Nanobody recognition of a β-sheet surface on a thioesterase

An exposed β-sheet poses an awkward chemical problem: its small nonpolar side chains offer little to grip, while the charged groups around them are costly to strip of water. Such a site, on a thioesterase superfamily protein from Myxococcota, was the target of the nanobody examined here. None of these binders was made or assayed; all structures and binding effects were predicted.

Target sequence: MSTPLPPLDGHLFGPGQPCFGCGPDHPYGFHLTFAREGDEIVTRFTPGDRYQGPPGIMHGGLVSTLADEVAAWALIGLLGKFGFTASFDAKLHKAVRIGVPLEGRSVITRDARRIVDVAVRIVQDGADAFTGSFRFVVLDQGGAERMLGGPIPDAWKRFCR

Starting nanobody: QWQLVESGGGLVQAGGSLRLSCTASGFTISSYNMAWYRQTAGNEREWVAFIWSSGSTVYAKSVKGRFTISRDNAKNTVYLQMNSLKPEDTAVYYCATVPNYRGGKAPEHWGQGTPVTVSS

Predicted starting complex, target first:
Amino acid sequence: MSTPLPPLDGHLFGPGQPCFGCGPDHPYGFHLTFAREGDEIVTRFTPGDRYQGPPGIMHGGLVSTLADEVAAWALIGLLGKFGFTASFDAKLHKAVRIGVPLEGRSVITRDARRIVDVAVRIVQDGADAFTGSFRFVVLDQGGAERMLGGPIPDAWKRFCR
Amino acid sequence: QWQLVESGGGLVQAGGSLRLSCTASGFTISSYNMAWYRQTAGNEREWVAFIWSSGSTVYAKSVKGRFTISRDNAKNTVYLQMNSLKPEDTAVYYCATVPNYRGGKAPEHWGQGTPVTVSS
Repeated sequence: MSTPLPPLDGHLFGPGQPCFGCGPDHPYGFHLTFAREGDEIVTRFTPGDRYQGPPGIMHGGLVSTLADEVAAWALIGLLGKFGFTASFDAKLHKAVRIGVPLEGRSVITRDARRIVDVAVRIVQDGADAFTGSFRFVVLDQGGAERMLGGPIPDAWKRFCR
Repeated sequence: QWQLVESGGGLVQAGGSLRLSCTASGFTISSYNMAWYRQTAGNEREWVAFIWSSGSTVYAKSVKGRFTISRDNAKNTVYLQMNSLKPEDTAVYYCATVPNYRGGKAPEHWGQGTPVTVSS
């Protein structure tokens, strides 16, 4: 029986987080929160009307944004690391319906220290809507500072070691 | 004791096909995520294909469109169908469980591997 993990959400990165996916106070974003279930990261989300592409259907680019966030949180929640998306390859199997709950899951398929591969699936109504493989580059503090052009926030430092 | 046994490797010409099998004993694969990895001499094992217990699949970019992972829970077996093989696919192929959190003390398990050689 495992000890309950602390909540996995954007508050881990301090106040005022601008992330569209996990920023708790983002005025338009998804406000995703996550749970660790063994070696998987899970989120549950019901797409609101503001995320439509075609009427009643979530914009495919926003489905991909949701999937990228689920993938990134595998690094954060399972490895305690922060990484930047270097590439991904995916299939959108069916339209994601607005107003219908979905579940996103990610699993680390390869951890090569500075390169991490993550498999993601998004399920709605019992069937895959999205499957994909994401590749992340893990940055230490120096690498992260070069990418951002300045010092990283203190709350981020525990993920950039 | 838990075992995974790979079979089906061999020598094949570029452009050819092989089907690898991985049969589990000592446990049932039905509740496990499963994956194929491969390793060339002097390199780390690289991920090739992944299949959730639900049957959903994901592939490494280098094999997508050419390889298909599947599972047959009744036969306790995972397969890798490899088509349009290239010399770069030459490696020892390994089947593995991917641990799940649902209370199992099921460490990651590896098979012994099955060698695949693709000649030009």

Numbering ran sequentially along each chain, without an antibody scheme. Initially, binder Trp47 in the framework and Phe50, Trp52 and Val58 in CDR2 lay across the target's strands, while CDR3 sat beside the acidic stretch from target Glu37 to Glu40. Each mutant was built from and compared with the current lead, at first the starting design.

(1) The mutation p.Pro99Leu replaced a CDR3 proline that grazed target Asp39. The mutant ranked far worse, and no reliable complex was obtained. So slight a contact did not explain the loss, which may have reflected a change in loop shape.

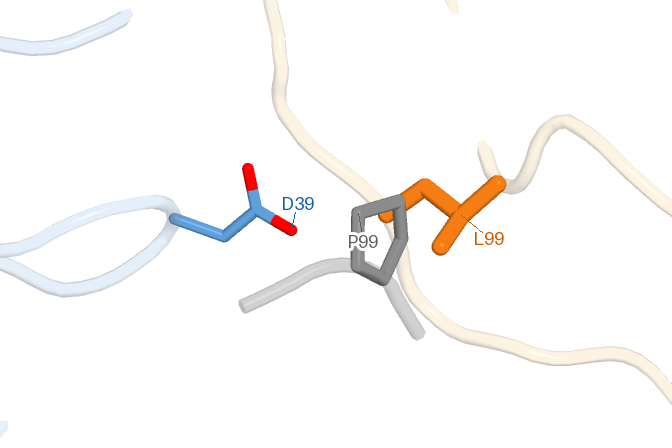
The p.Pro99Leu site beside target Asp39, with the old side chain gray, the new one orange and target residues blue. Each close-up shows one of several predicted models, with close polar atoms joined by dashes; the text goes by what most predictions agree on, which may be fewer bonds.

(2) In p.Gly103Lys, a CDR3 glycine with no persistent target contact became lysine. The ranking was essentially unchanged, and the mutation was not kept. Binder Tyr101 gained packing against target Ile108, but the lysine found no steady partner and probably faced solvent.

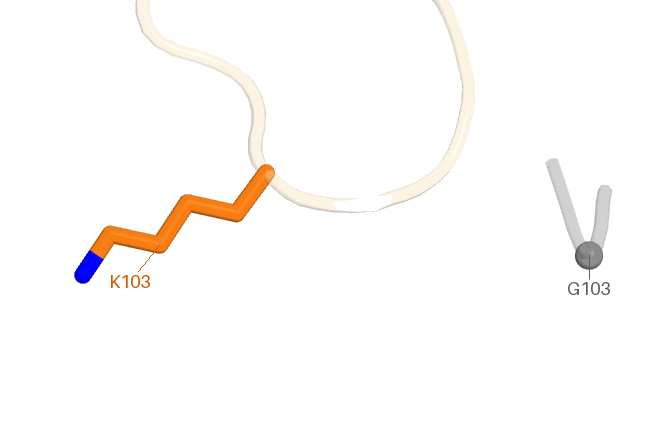
The p.Gly103Lys site, with the earlier binder overlaid on the new pose and no target residue near enough to show.

(3) The combination p.Phe50Pro + p.Tyr101Trp + p.Arg102Phe altered CDR2 and CDR3. Phe50 had covered target Val107, Thr109 and Ala119, Tyr101 had rested against target Glu37 and Gly38, and Arg102 had lain near target Arg105. The calculation strongly disfavored this mutant and could not place it with confidence. Proline may have removed nonpolar packing and distorted the backbone, although its effect was not isolated.

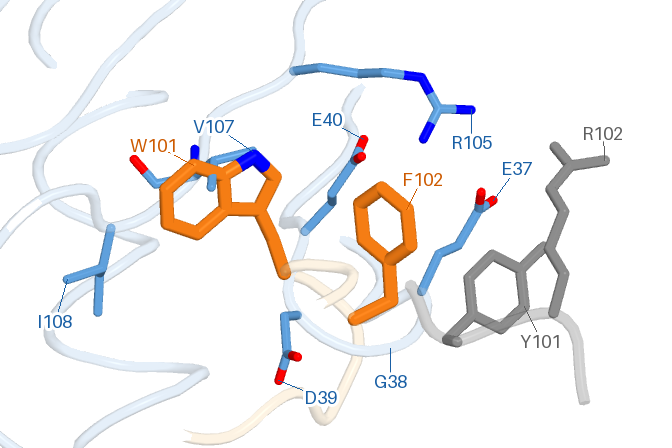
The p.Tyr101Trp + p.Arg102Phe sites, overlaid on the earlier pose near target Glu37 to Glu40 and Arg105.

(4) Next came p.Ser54Thr + p.Ser56Phe + p.Tyr101Phe. Both CDR2 serines had hydrogen-bonded to target Arg121, Ser56 also to target Asp128, while Tyr101 had met target Glu37 and Gly38. A large predicted loss followed, leaving the binding mode uncertain. Phenylalanine cannot reproduce the hydrogen bonds of Ser56, which was one possible cause.

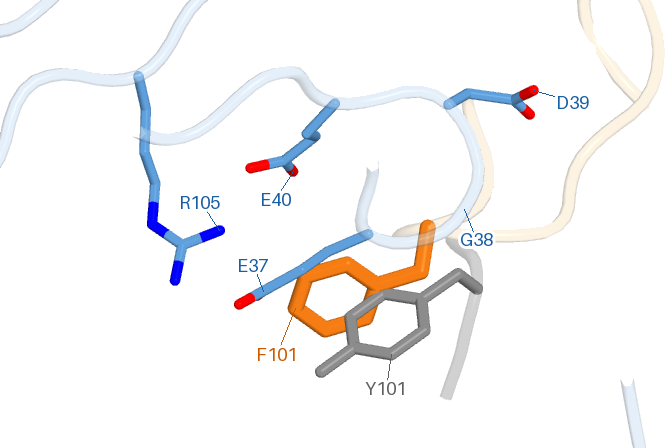
The p.Tyr101Phe site, overlaid on the earlier pose beside target Glu37 to Glu40 and Arg105.

(5) With p.Arg102Ile, CDR3 gave up a positive charge close to the likewise positive target Arg105. The mutant was predicted to bind far worse and had no dependable orientation. Any relief of repulsion was apparently outweighed, perhaps because a nonpolar, β-branched residue suited this loop poorly.

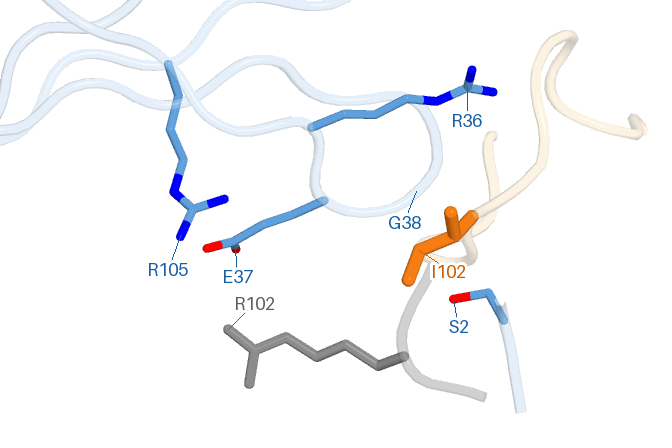
The p.Arg102Ile site, overlaid on the earlier pose near target Arg36, Glu37, Gly38 and Arg105.

(6) The mutation p.Tyr101Asn exchanged the CDR3 ring lying against target Glu37 and Gly38 for a small amide. It ranked far better and became the current lead. Asn101 made no lasting target contact, so the gain was not explained by a new interaction. Removing a bulky ring may have let the loop settle more easily beside the acidic stretch.

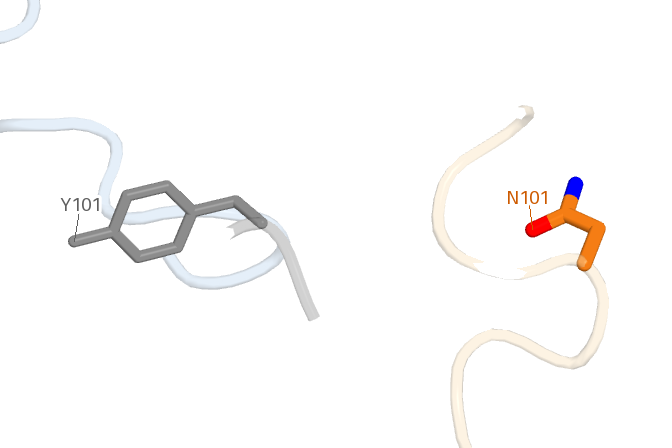
The p.Tyr101Asn site, with the earlier binder overlaid on the new pose and no target residue near enough to show.

(7) In p.Asn33His + p.Gly103Arg + p.Pro107Tyr, the CDR1 asparagine had hydrogen-bonded to target Glu40; in CDR3, Gly103 had brushed target Asp39 and Pro107 had lacked a steady partner. This mutant ranked worse. His33 kept the bond and packed against target Glu40 and Val107, but neither new CDR3 residue engaged. Binder Trp52 gained target Arg105 and Ser106 while binder Val58 lost target Ala119, suggesting an unhelpful shift across the sheet.

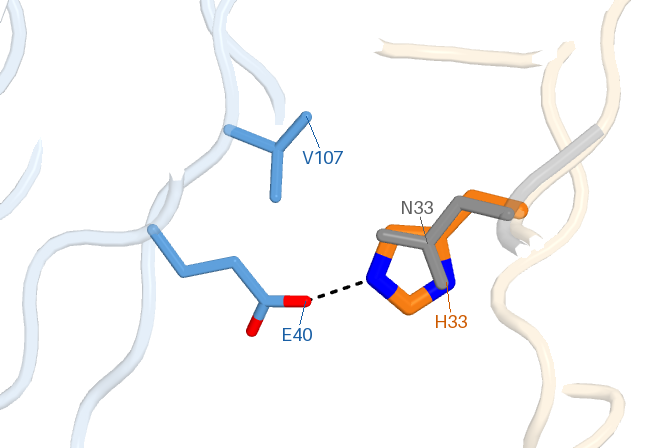
The p.Asn33His site with target Glu40 and Val107.

(8) The mutation p.Phe50Ser put a small polar group in place of the CDR2 ring over target Val107, Thr109 and Ala119. The predicted loss was large, and no credible complex emerged. These short target side chains probably needed a broad nonpolar cover that serine could not supply.

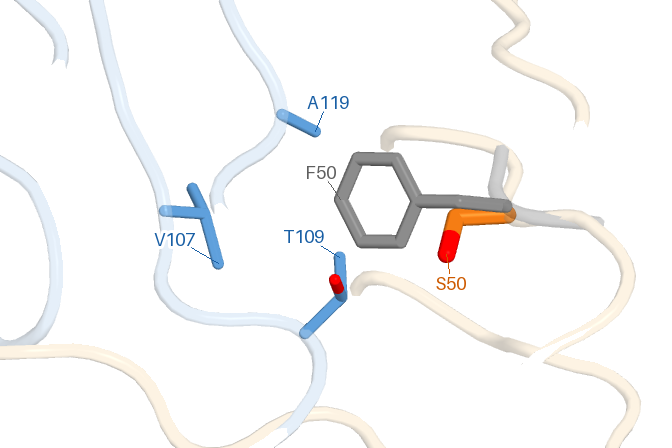
The p.Phe50Ser site, overlaid on the earlier pose above target Val107, Thr109 and Ala119.

(9) The set p.Ser54Trp + p.Val58Ile + p.Pro99Arg enlarged three side chains. Ser54 had hydrogen-bonded to target Arg121, Val58 had covered target Ala119, Gly132 and Ser133, and Pro99 had by now packed against target Asp39. The mutant was strongly disfavored by the calculation, and its placement was unresolved. Crowding was plausible but could not be assigned to one position.

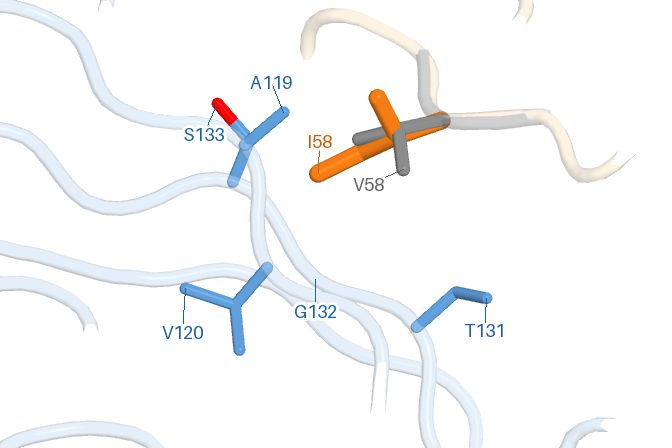
The p.Val58Ile site, overlaid on the earlier pose near target Ala119, Gly132 and Ser133.

(10) Within CDR3, p.Pro99Gly + p.Gly103Lys + p.Gly104Lys replaced the proline resting on target Asp39, a glycine skimming the same residue and a glycine without a stable contact. Predicted to bind better, this mutant became the current lead. Gly99 only grazed target Asp39, as both lysines did target Gly38, and binder Val58 lost target Ala119. However, the backbones of binder Asn100 and Ala106 gained hydrogen bonds to target Asp39. A rearranged loop and added positive charge near the acidic stretch may both have helped, although p.Gly103Lys alone had been neutral in the starting design.

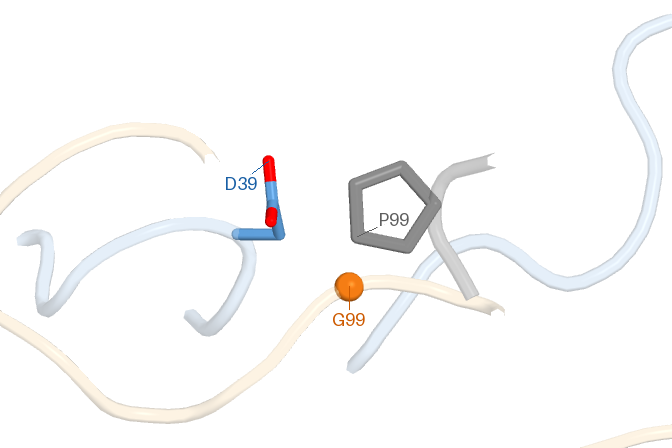
The p.Pro99Gly site beside target Asp39, with the earlier binder overlaid on the new pose.

(11) The mutation p.Trp52Phe changed the CDR2 ring spanning target Val107, Ala119, Val120 and Arg121. It ranked far worse. Phe52 no longer reached Val107, and binder Ala106 lost its bond to target Asp39, although binder Val58 regained target Ala119. The larger indole seemed necessary to bridge the two strands.

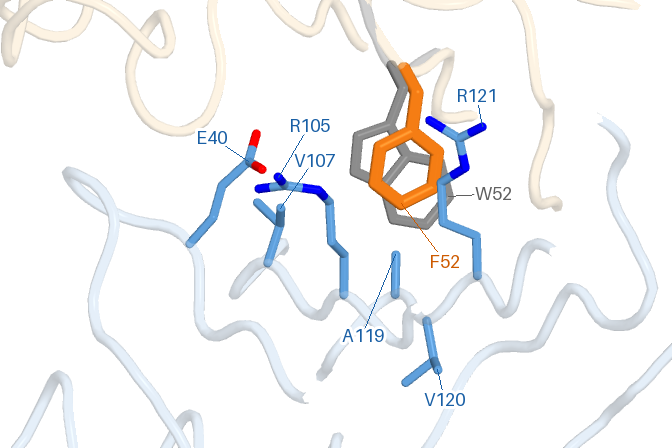
The p.Trp52Phe site with target Val107, Ala119, Val120 and Arg121.

(12) In p.Asn33His + p.Gly99Arg + p.Asn101Tyr, Asn33 had bonded to target Glu40, Gly99 had brushed target Asp39, and Asn101 had lightly touched target Glu37 and Glu40. The result was a large predicted loss. His33 retained the bond and met target Val107, Tyr101 lay against target Leu79 and Ile108, and Arg99 scarcely reached Asp39. Binder Trp52 and Arg102 gained contacts with target Glu40 and Arg36, respectively, but binder Ala106 lost its bond to Asp39. The added contacts apparently did not compensate for a disturbed CDR3.

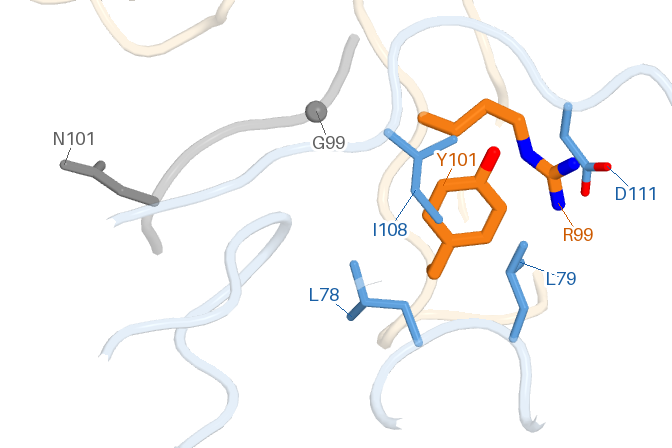
The p.Gly99Arg + p.Asn101Tyr sites with target Leu78, Leu79, Ile108 and Asp111, the earlier binder overlaid on the new pose.

(13) The combination p.Trp52Val + p.Gly99Arg + p.Lys104Tyr replaced the indole over target Val107 and Ala119 to Arg121, along with CDR3 residues grazing target Asp39 and Gly38. Predicted binding was far worse, with no well-defined complex. Loss of the indole was a likely contributor, given the result of p.Trp52Phe.

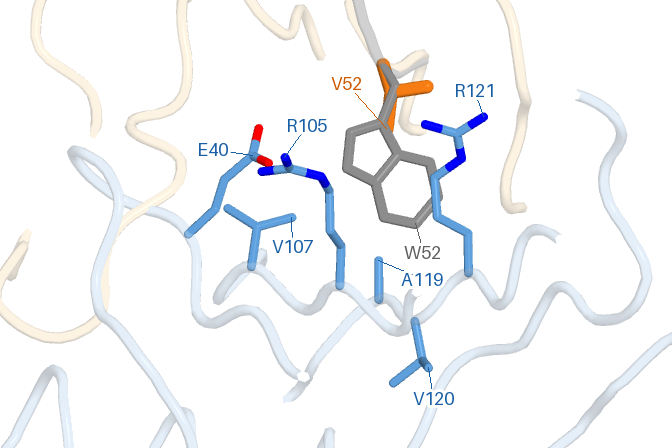
The p.Trp52Val site, overlaid on the earlier pose near target Val107, Ala119, Val120 and Arg121.

(14) In p.Val58Ile + p.Asn100Pro + p.Lys103Gly, Val58 had rested on target Gly132 and Ser133, the Asn100 backbone had hydrogen-bonded to target Asp39, and Lys103 had skimmed target Gly38. The mutant ranked far worse and could not be positioned reliably. Proline lacks an amide hydrogen and may have disrupted the backbone bonding, though the other mutations could also have contributed.

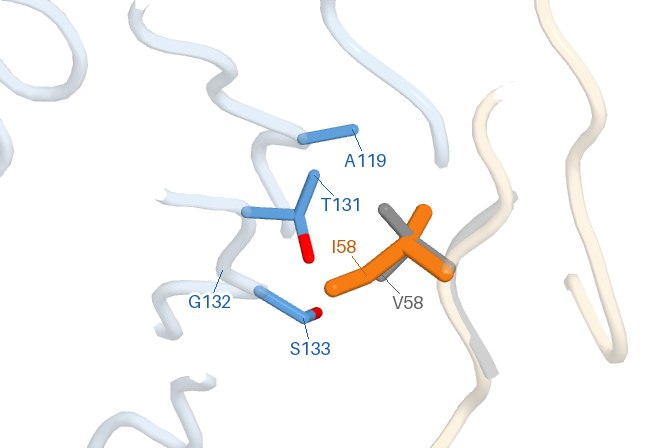
The p.Val58Ile site with target Ala119, Thr131, Gly132 and Ser133.

(15) The mutation p.Asn100Lys placed a positive charge on the CDR3 residue whose backbone bonded to target Asp39. The calculation strongly disfavored it. Lys100 made only marginal contact with Asp39, and the bond from binder Ala106 also disappeared. Loop geometry therefore seemed to matter more here than complementary charge.

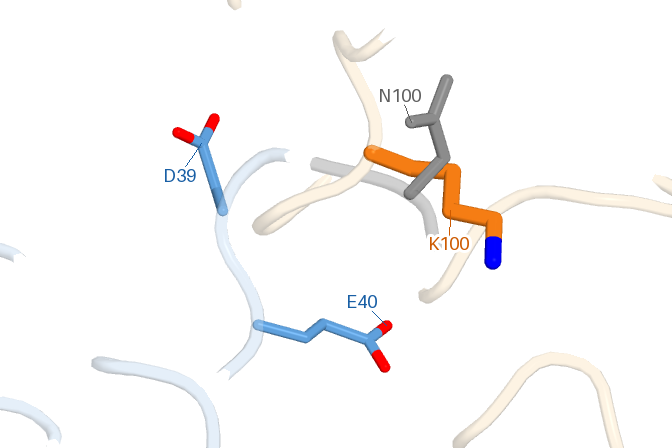
The p.Asn100Lys site with target Asp39 and Glu40.

The best design overall was mutant 10, carrying p.Pro99Gly + p.Tyr101Asn + p.Gly103Lys + p.Gly104Lys. It ranked far better than the start, and its interface was predicted with moderate confidence.

Final sequence: QWQLVESGGGLVQAGGSLRLSCTASGFTISSYNMAWYRQTAGNEREWVAFIWSSGSTVYAKSVKGRFTISRDNAKNTVYLQMNSLKPEDTAVYYCATVGNNRKKKAPEHWGQGTPVTVSS

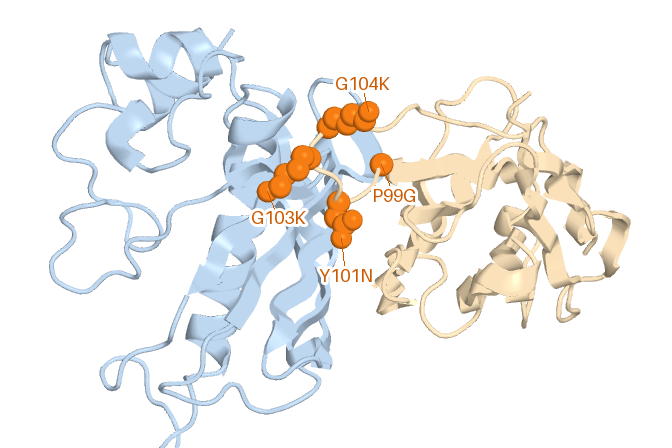
The final complex, with the target pale blue, the binder pale orange and side chains differing from the start as orange spheres.

Taken together, the predictions favored large aromatic side chains, binder Phe50 and Trp52, over the target patch around Val107 and Ala119. Binder Asn33 and Ser56 supplied hydrogen bonds to target Glu40 and Asp128, and binder Val58 supplied compact packing, though none was varied alone. The unvaried framework added Trp47 packing, hydrogen bonds from Tyr37 and Arg45, and salt bridges from Glu44 and Lys64 to target Arg110 and Asp89.

In CDR3, the predictions favored a loop that offered its backbone to target Gly38 and Asp39, with asparagines at 100 and 101, arginine at 102, and Gly99 together with Lys103 and Lys104. They argued against shrinking the CDR2 aromatics and against bulky residues at 99, lysine or proline at 100, aromatic rings at 101 and nonpolar replacements at 102.